# Nanobody edits against an aspartyl protease from Adonisia turfae

Target sequence: MAKDSTVAVATAPVAATATGVARVPIIQRRGGTPVIAVNFNGRRYPMILDTGASHTHITRAMANDLGINVVGQASVATASNSRAVVDVGYVESISVGNITHRNLPVSIGDAVPIGLLGNDVYKNFDVILQVNSVEFRPR

Starting nanobody (VHH), numbered sequentially along the chain: EVQLQASGGGLVQAGGSLRLSCAASRSIRDFNTMGWYRQAPGKQRELVASIASDGMEIYPDSVKGRFAISRDNAENTVYLQMNSLKPEDTAVYYCNTHDEDGNDFWGQGTQVTVSS

Modelled complex:
Amino acid sequence: MAKDSTVAVATAPVAATATGVARVPIIQRRGGTPVIAVNFNGRRYPMILDTGASHTHITRAMANDLGINVVGQASVATASNSRAVVDVGYVESISVGNITHRNLPVSIGDAVPIGLLGNDVYKNFDVILQVNSVEFRPR
Amino acid sequence: EVQLQASGGGLVQAGGSLRLSCAASRSIRDFNTMGWYRQAPGKQRELVASIASDGMEIYPDSVKGRFAISRDNAENTVYLQMNSLKPEDTAVYYCNTHDEDGNDFWGQGTQVTVSS
Repeated sequence: MAKDSTVAVATAPVAATATGVARVPIIQRRGGTPVIAVNFNGRRYPMILDTGASHTHITRAMANDLGINVVGQASVATASNSRAVVDVGYVESISVGNITHRNLPVSIGDAVPIGLLGNDVYKNFDVILQVNSVEFRPR
Repeated sequence: EVQLQASGGGLVQAGGSLRLSCAASRSIRDFNTMGWYRQAPGKQRELVASIASDGMEIYPDSVKGRFAISRDNAENTVYLQMNSLKPEDTAVYYCNTHDEDGNDFWGQGTQVTVSS
């Protein structure tokens, strides 16, 4: 139904199709940024759709809930051109709309209260923000 | 589908260095990740190093500071530079990739043996 966003794109329901175009509902907004449901190992979690993030980030609560162990650390660039060290684990399965990945490395931490869905998941898709949904179009 | 060919293993003294190569049968420009895993006898396969499409390098504590992963898109090849090798680094090393669609591919292993 109606959502709280003023993003100027067409509203669309989630479509589970083989055609490669899917619309995923926006379940809330945080500071204007869409939050969508993403499946991790078959369980749904709210994730900020962060077009500025290169990789996907999950909270430690999510990692514990999913049974994901830290397997290593990565050094990632920050906005100040410095490097931050983050814990990394692997997600067996992640999916959203028509996008599926297996064994995706994700950073783990509590810098944000919910997870961030990064470009690593949708890099081969055009991301179109609509009032009540996000559309993923294969490139 | 992609085929991965790992090479560069061998016998080396503790404190020595080796460089592993993993050549892919097609372009690796858009792969989600490429990396190296290892498996010692009686142990589970474990991550050694991985590089994501955006250049993020991932290392476990056991190798951090000693191993460096790099990628050459023009040669469709990923490298693992292993320095300051220890006997506990002895294992079969496997190259792995998740392609642009998230499909998982593994190369044949290459044996690394570090003698004391």

All structures and binding changes described here came from computational prediction, and none was measured in the laboratory.

## Loops facing target H101 and H55

Trial 1 combined N32Y in CDR1 with G102Q in CDR3 and was predicted to weaken binding greatly relative to the parent, the best design so far (here, the starting nanobody). Binder N32 had hydrogen-bonded to target H101, while binder G102 grazed target H101 and R102. The variant could not be placed reliably. Both edits added bulk near the same target residues, so crowding by either was plausible.

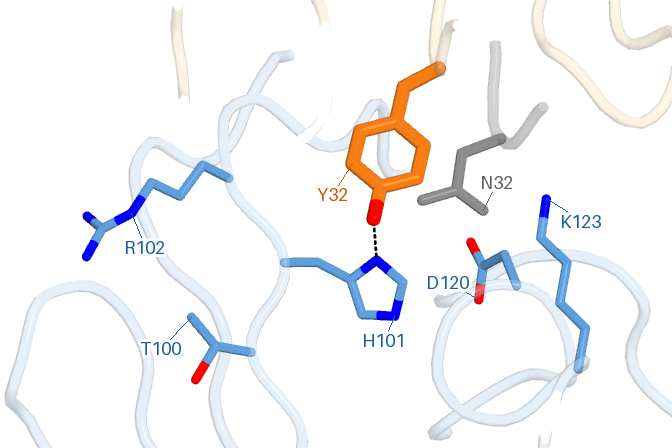
N32Y near target T100, H101, R102, D120 and K123, with the old side chain in gray, the new one in orange and target residues in blue. In every panel, a dashed line is a polar contact in that particular model; the text counts only contacts that most of the models share.

In trial 2, the CDR2 edit M56K was predicted to weaken binding sharply. The methionine had rested against target H55, A74 and V76, and no dependable complex emerged with lysine. Although similar in length, lysine ends in a charge, which probably suited this largely nonpolar patch poorly.

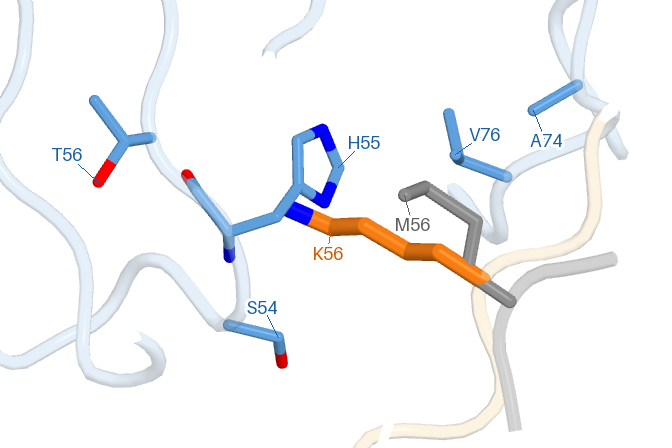
M56K, laid onto the parent's pose, with target S54, H55, T56, A74 and V76.

## The CDR2 strand and neighboring loops

E57I, in trial 3, was also predicted to weaken binding greatly. Binder E57 had only brushed target Q73, A74 and S75, yet the variant's placement was uncertain. Such faint contacts did not explain so large an effect.

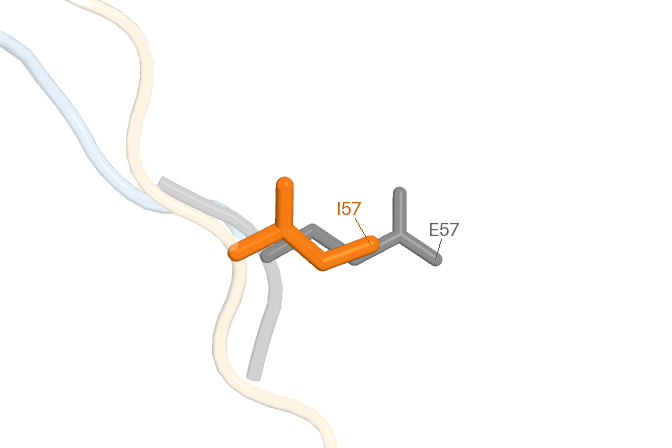
E57I, with no target residue close enough to be drawn.

Trial 4 paired I58L in CDR2 with H98Y in CDR3, and binding was predicted to weaken substantially. Binder I58 had lain against target V88 and P105. Binder H98 had contacted target N103 and hydrogen-bonded to the backbone of target R102 and N103. Leucine branches differently from isoleucine, and tyrosine lacks histidine's ring nitrogens, but without a reliable model neither change could be singled out.

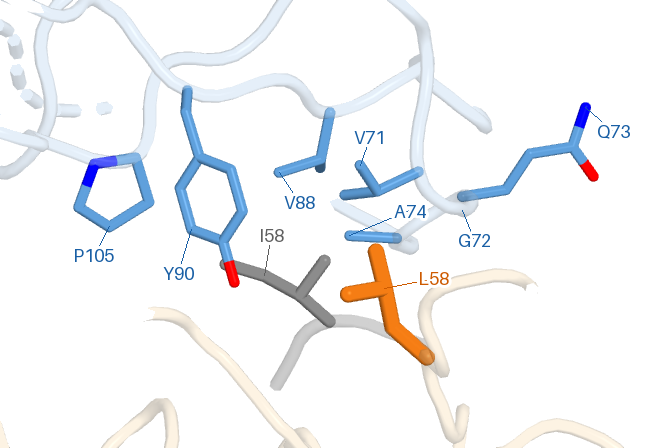
I58L beside target V71, G72, Q73, A74, V88, Y90 and P105.

For S50A with I58M, both in CDR2, trial 5 predicted much weaker binding. Alanine removed the hydroxyl through which binder S50 had hydrogen-bonded to target Y90, and methionine put a flexible chain in place of the branched one against target V88 and P105. The complex was unresolved, and either edit could have been responsible.

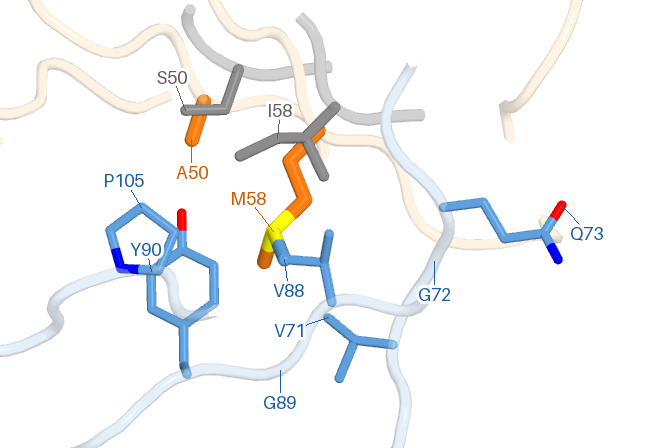
I58M and S50A with target V71, G72, Q73, V88, G89, Y90 and P105.

Trial 6 tested I58S alone, which was predicted to weaken binding severely. No trustworthy arrangement was found. Serine is small and polar, and probably could not cover the nonpolar surface of target V88 and P105 as isoleucine had.

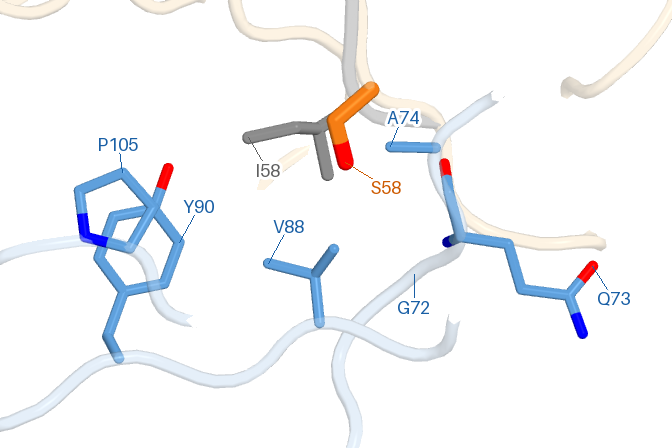
I58S, laid onto the parent's pose, with target G72, Q73, A74, V88, Y90 and P105.

The CDR2 edits E57D and Y59N of trial 7 were predicted to weaken binding. Binder Y59 had formed a backbone-to-backbone hydrogen bond with target Q73, while E57 lay at the fringe of the same target strand. The variant's position was uncertain. Aspartate and asparagine both favor extended strands less than the residues they replaced, which may have unsettled this pairing.

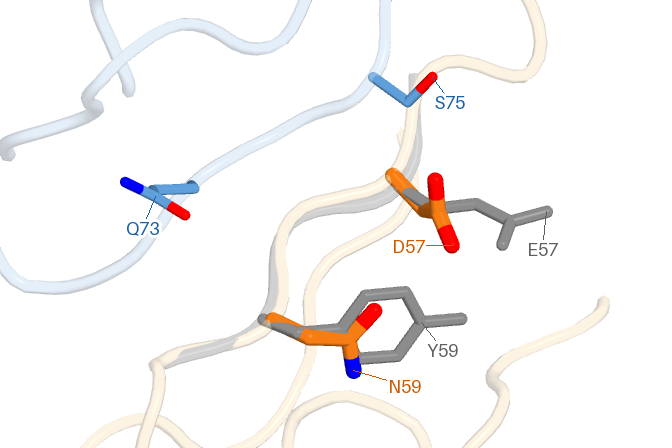
E57D and Y59N, laid onto the parent's pose, with target Q73 and S75.

In trial 8, N32L with E57P was predicted to weaken binding markedly, and again no reliable complex was obtained. Leucine could not reproduce the side-chain hydrogen bonding of binder N32 with target H101. Proline might have distorted the backbone beside target Q73 to S75. None of the edits so far was kept.

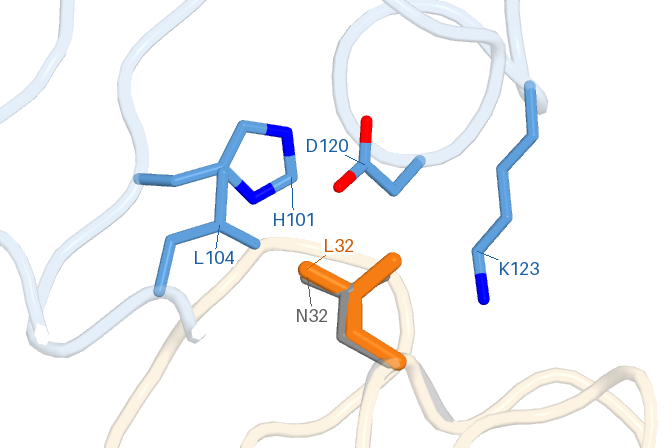
N32L, laid onto the parent's pose, with target H101, L104, D120 and K123.

## The edges of CDR1 and CDR3

Trial 9 introduced R29D in CDR1 and D104K in CDR3, which together were predicted to strengthen binding greatly. Binder position 29 made no stable target contact before or after. Binder D104 had hydrogen-bonded to target N103, whereas the lysine only skimmed it.

Elsewhere, binder N32 gained a hydrogen bond to the backbone of target R102, and binder T33 and H98 settled against target Y90. Binder M56 lost contact with target V76, and binder E100 lost its backbone hydrogen bond to target N124. The benefit thus seemed indirect, perhaps arising from repositioned loops, and could not be assigned to either charge reversal. This variant became the parent.

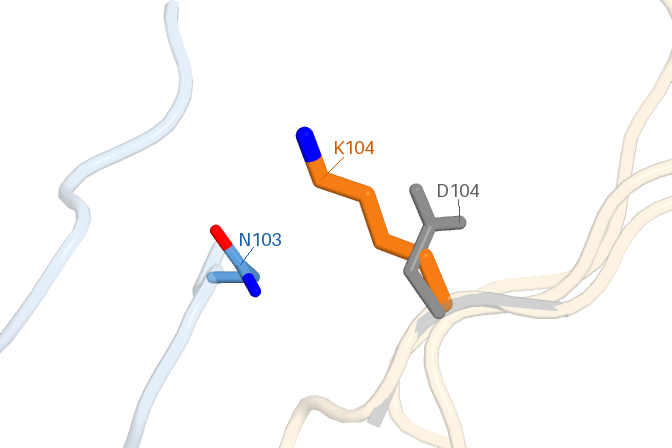
D104K near target N103, with the old binder laid onto the new pose.

## CDR2 and CDR1, from target V88 to K123

M56L and I58V, combined in trial 10, were predicted to weaken binding. Leucine retained the methionine's contacts with target H55, A74 and P105, and valine retained the isoleucine's with target G72 and V88. However, binder H98 parted from target Y90, and hydrogen bonds were lost from the binder G102 backbone to target N103 and from binder N103 to target R102. The shorter CDR2 side chains may have altered the nanobody's seating enough to loosen CDR3.

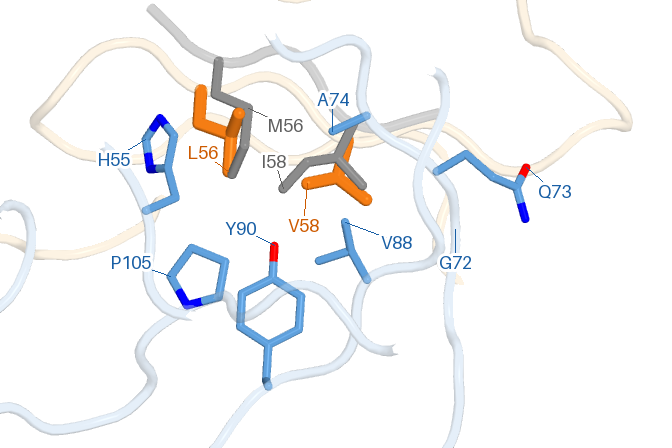
M56L and I58V with target H55, G72, Q73, A74, V88, Y90 and P105.

In trial 11, binding was predicted to weaken greatly with N32T and E57A. In the parent, binder N32 hydrogen-bonded to the backbone of target R102 and touched target L104, while E57 remained marginal. The variant could not be positioned with confidence. Threonine may have been too short to replace the amide, but E57A could also have mattered, since an edit at 57 alone had been costly in trial 3.

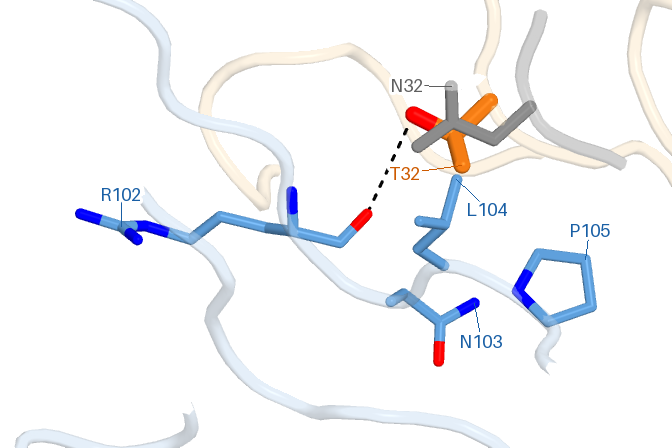
N32T beside target R102, N103, L104 and P105.

Trial 12 made the single CDR2 edit D54E, which was predicted to strengthen binding. The aspartate had touched and hydrogen-bonded to target H55. Glutamate gave up that bond but lay against target S54, H55 and D120, while binder M56 gained contact with target V88 and binder I58 with target P105. Releasing the aspartate's bond may have let CDR2 sit better on the nonpolar patch. D54E was carried forward.

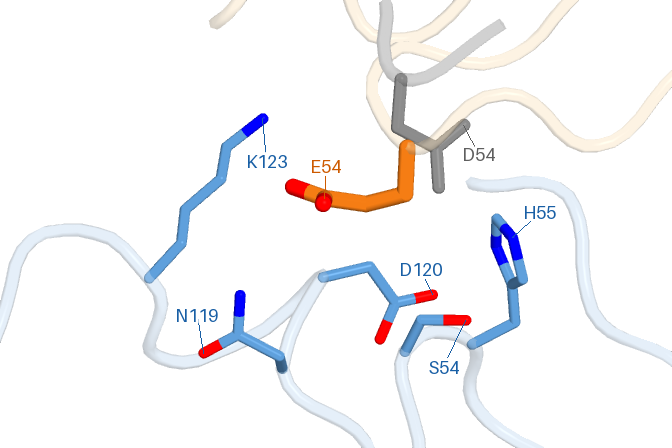
D54E with target S54, H55, N119, D120 and K123.

T33D in CDR1 with E54S in CDR2, in trial 13, was predicted to strengthen binding much further. Binder D33 kept the threonine's contacts with target Y90 and P105 and added a hydrogen bond to Y90, while binder S50 lost its own bond to that tyrosine. The new serine at 54 still touched target S54 and H55, but no longer D120. Binder D30 also came against target K123, and binder N32 gained a hydrogen bond to the backbone of target N103.

A carboxylate is a good acceptor for a tyrosine hydroxyl, and removing an acid near target D120 may have relieved repulsion. Neither edit was tested alone, and both entered the parent.

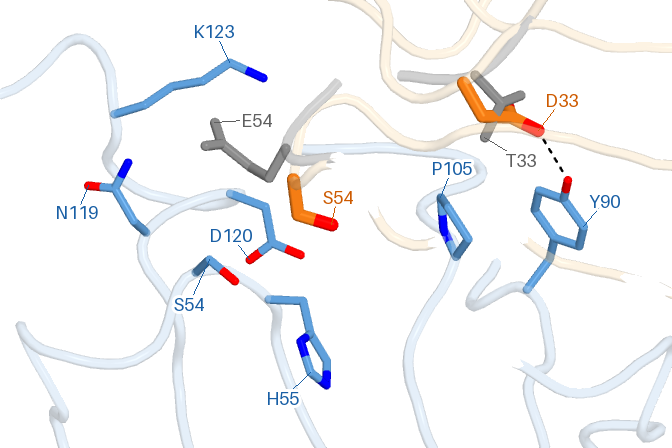
E54S and T33D with target S54, H55, Y90, P105, N119, D120 and K123.

Trial 14 combined N32D with S54T and was predicted to weaken binding. Binder D32 stayed against target L104, touched and hydrogen-bonded to target H101, and formed a salt bridge with target K123. It lost the asparagine's hydrogen bonds to the backbone of target R102 and N103. Binder T54 touched target D120 instead of target S54 and H55.

Binder S50 regained its bond to target Y90, but binder D30 lost packing with target K123, binder H98 left target Y90, and the binder G102 backbone lost its bond to target N103. Aspartate lacks asparagine's donor group, which might explain some of this rearrangement, although S54T could have contributed.

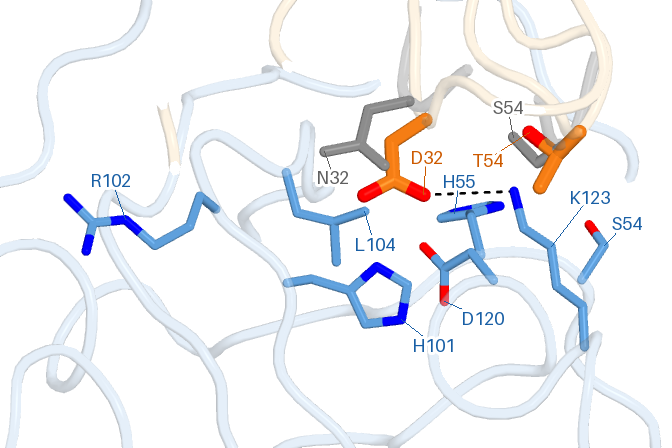
N32D and S54T with target S54, H55, H101, R102, L104, D120 and K123.

## Around target Y90 and Q73

E57Q with H98Y, in trial 15, was predicted to leave binding essentially unchanged. Binder Q57 stayed as peripheral to target Q73 to S75 as the glutamate had been. Binder Y98 lay against target Y90 and N103, as histidine had, although binder D33 lost contact with target P105. Both replacements appeared tolerable in this parent, but they were not kept.

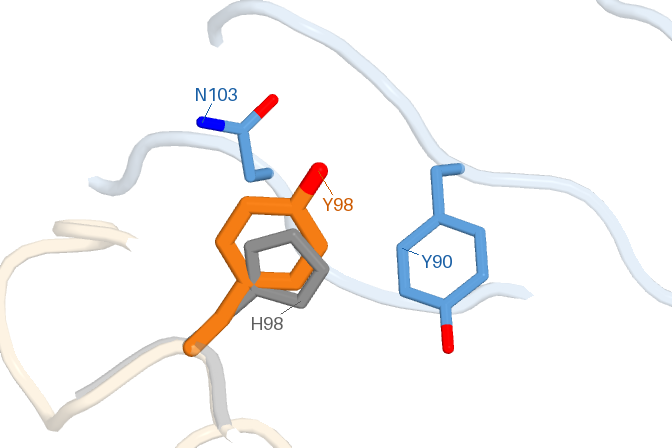
H98Y with target Y90 and N103.

In trial 16, S50R with Y59I was predicted to weaken binding. Binder R50 hydrogen-bonded to target Y90, which the serine had only grazed, and binder I59 preserved the backbone pairing with target Q73. These contacts did not account for the decline, but they showed that an added hydrogen bond need not improve a design.

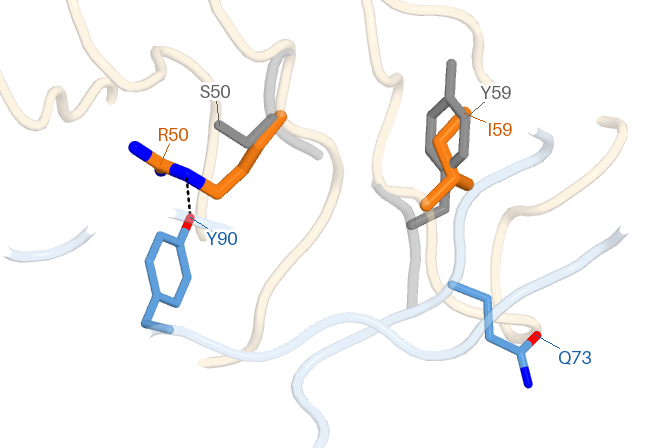
Y59I and S50R with target Q73 and Y90.

Trial 17 paired S50G with S54R, and binding was predicted to weaken. Glycine lost the serine's faint contact with target Y90. Binder R54 still touched target S54 and H55, but binder M56 and I58 both lost contact with target P105. A bulky arginine or a more flexible glycine may have displaced CDR2 from that surface.

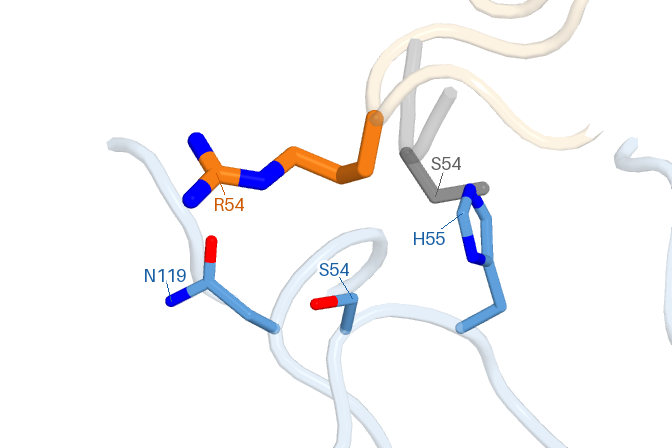
S54R with target S54, H55 and N119.

## What the predictions favor

The best design came from trial 13 and differed from the start by R29D, T33D, D54S and D104K. It was predicted to bind much more strongly, with a confidently modelled interface.

Final sequence: EVQLQASGGGLVQAGGSLRLSCAASRSIDDFNDMGWYRQAPGKQRELVASIASSGMEIYPDSVKGRFAISRDNAENTVYLQMNSLKPEDTAVYYCNTHDEDGNKFWGQGTQVTVSS

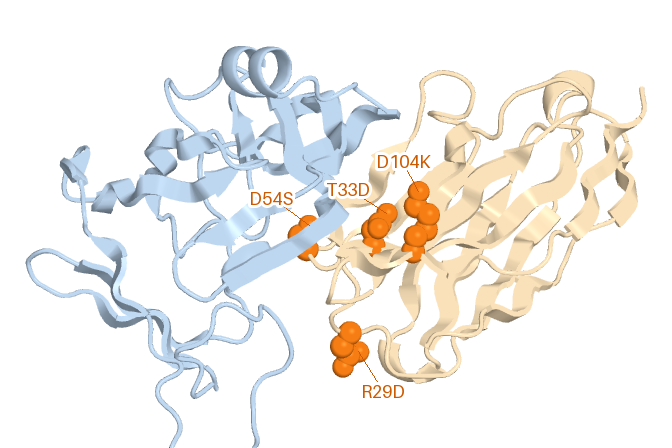
The final complex, with the target in pale blue, the binder in pale orange and side chains that differ from the start as orange spheres.

The predictions favored nonpolar coverage of target A74, V88 and P105 by binder M56 and I58. Lysine at 56 and serine at 58 were each very costly, and even conservative replacements fared worse in combinations. Alongside this patch, the binder Y59 backbone and framework K64 hydrogen-bonded to target Q73. Binder position 57 made little contact, yet was best left as glutamate or possibly glutamine.

Around target Y90, the favored design had an acceptor at binder 33, a small serine at 50 and an aromatic ring at 98, where histidine and tyrosine both appeared to fit. Target R102 and N103 were held by hydrogen bonds from the binder N32 amide and from CDR3 residues 101 to 103. Every variant that replaced N32 fared worse, though always with a second edit. Binder D30 and S53 hydrogen-bonded to target K123.

At binder 54, facing target S54 and H55, glutamate was preferred to aspartate, and small, neutral serine in partnership with D33 did best. The peripheral D29 and K104 were supported only as a pair. Overall, the predictions argued against charging or shrinking the nonpolar anchors, and against trading established backbone hydrogen bonds and packing for a new polar contact.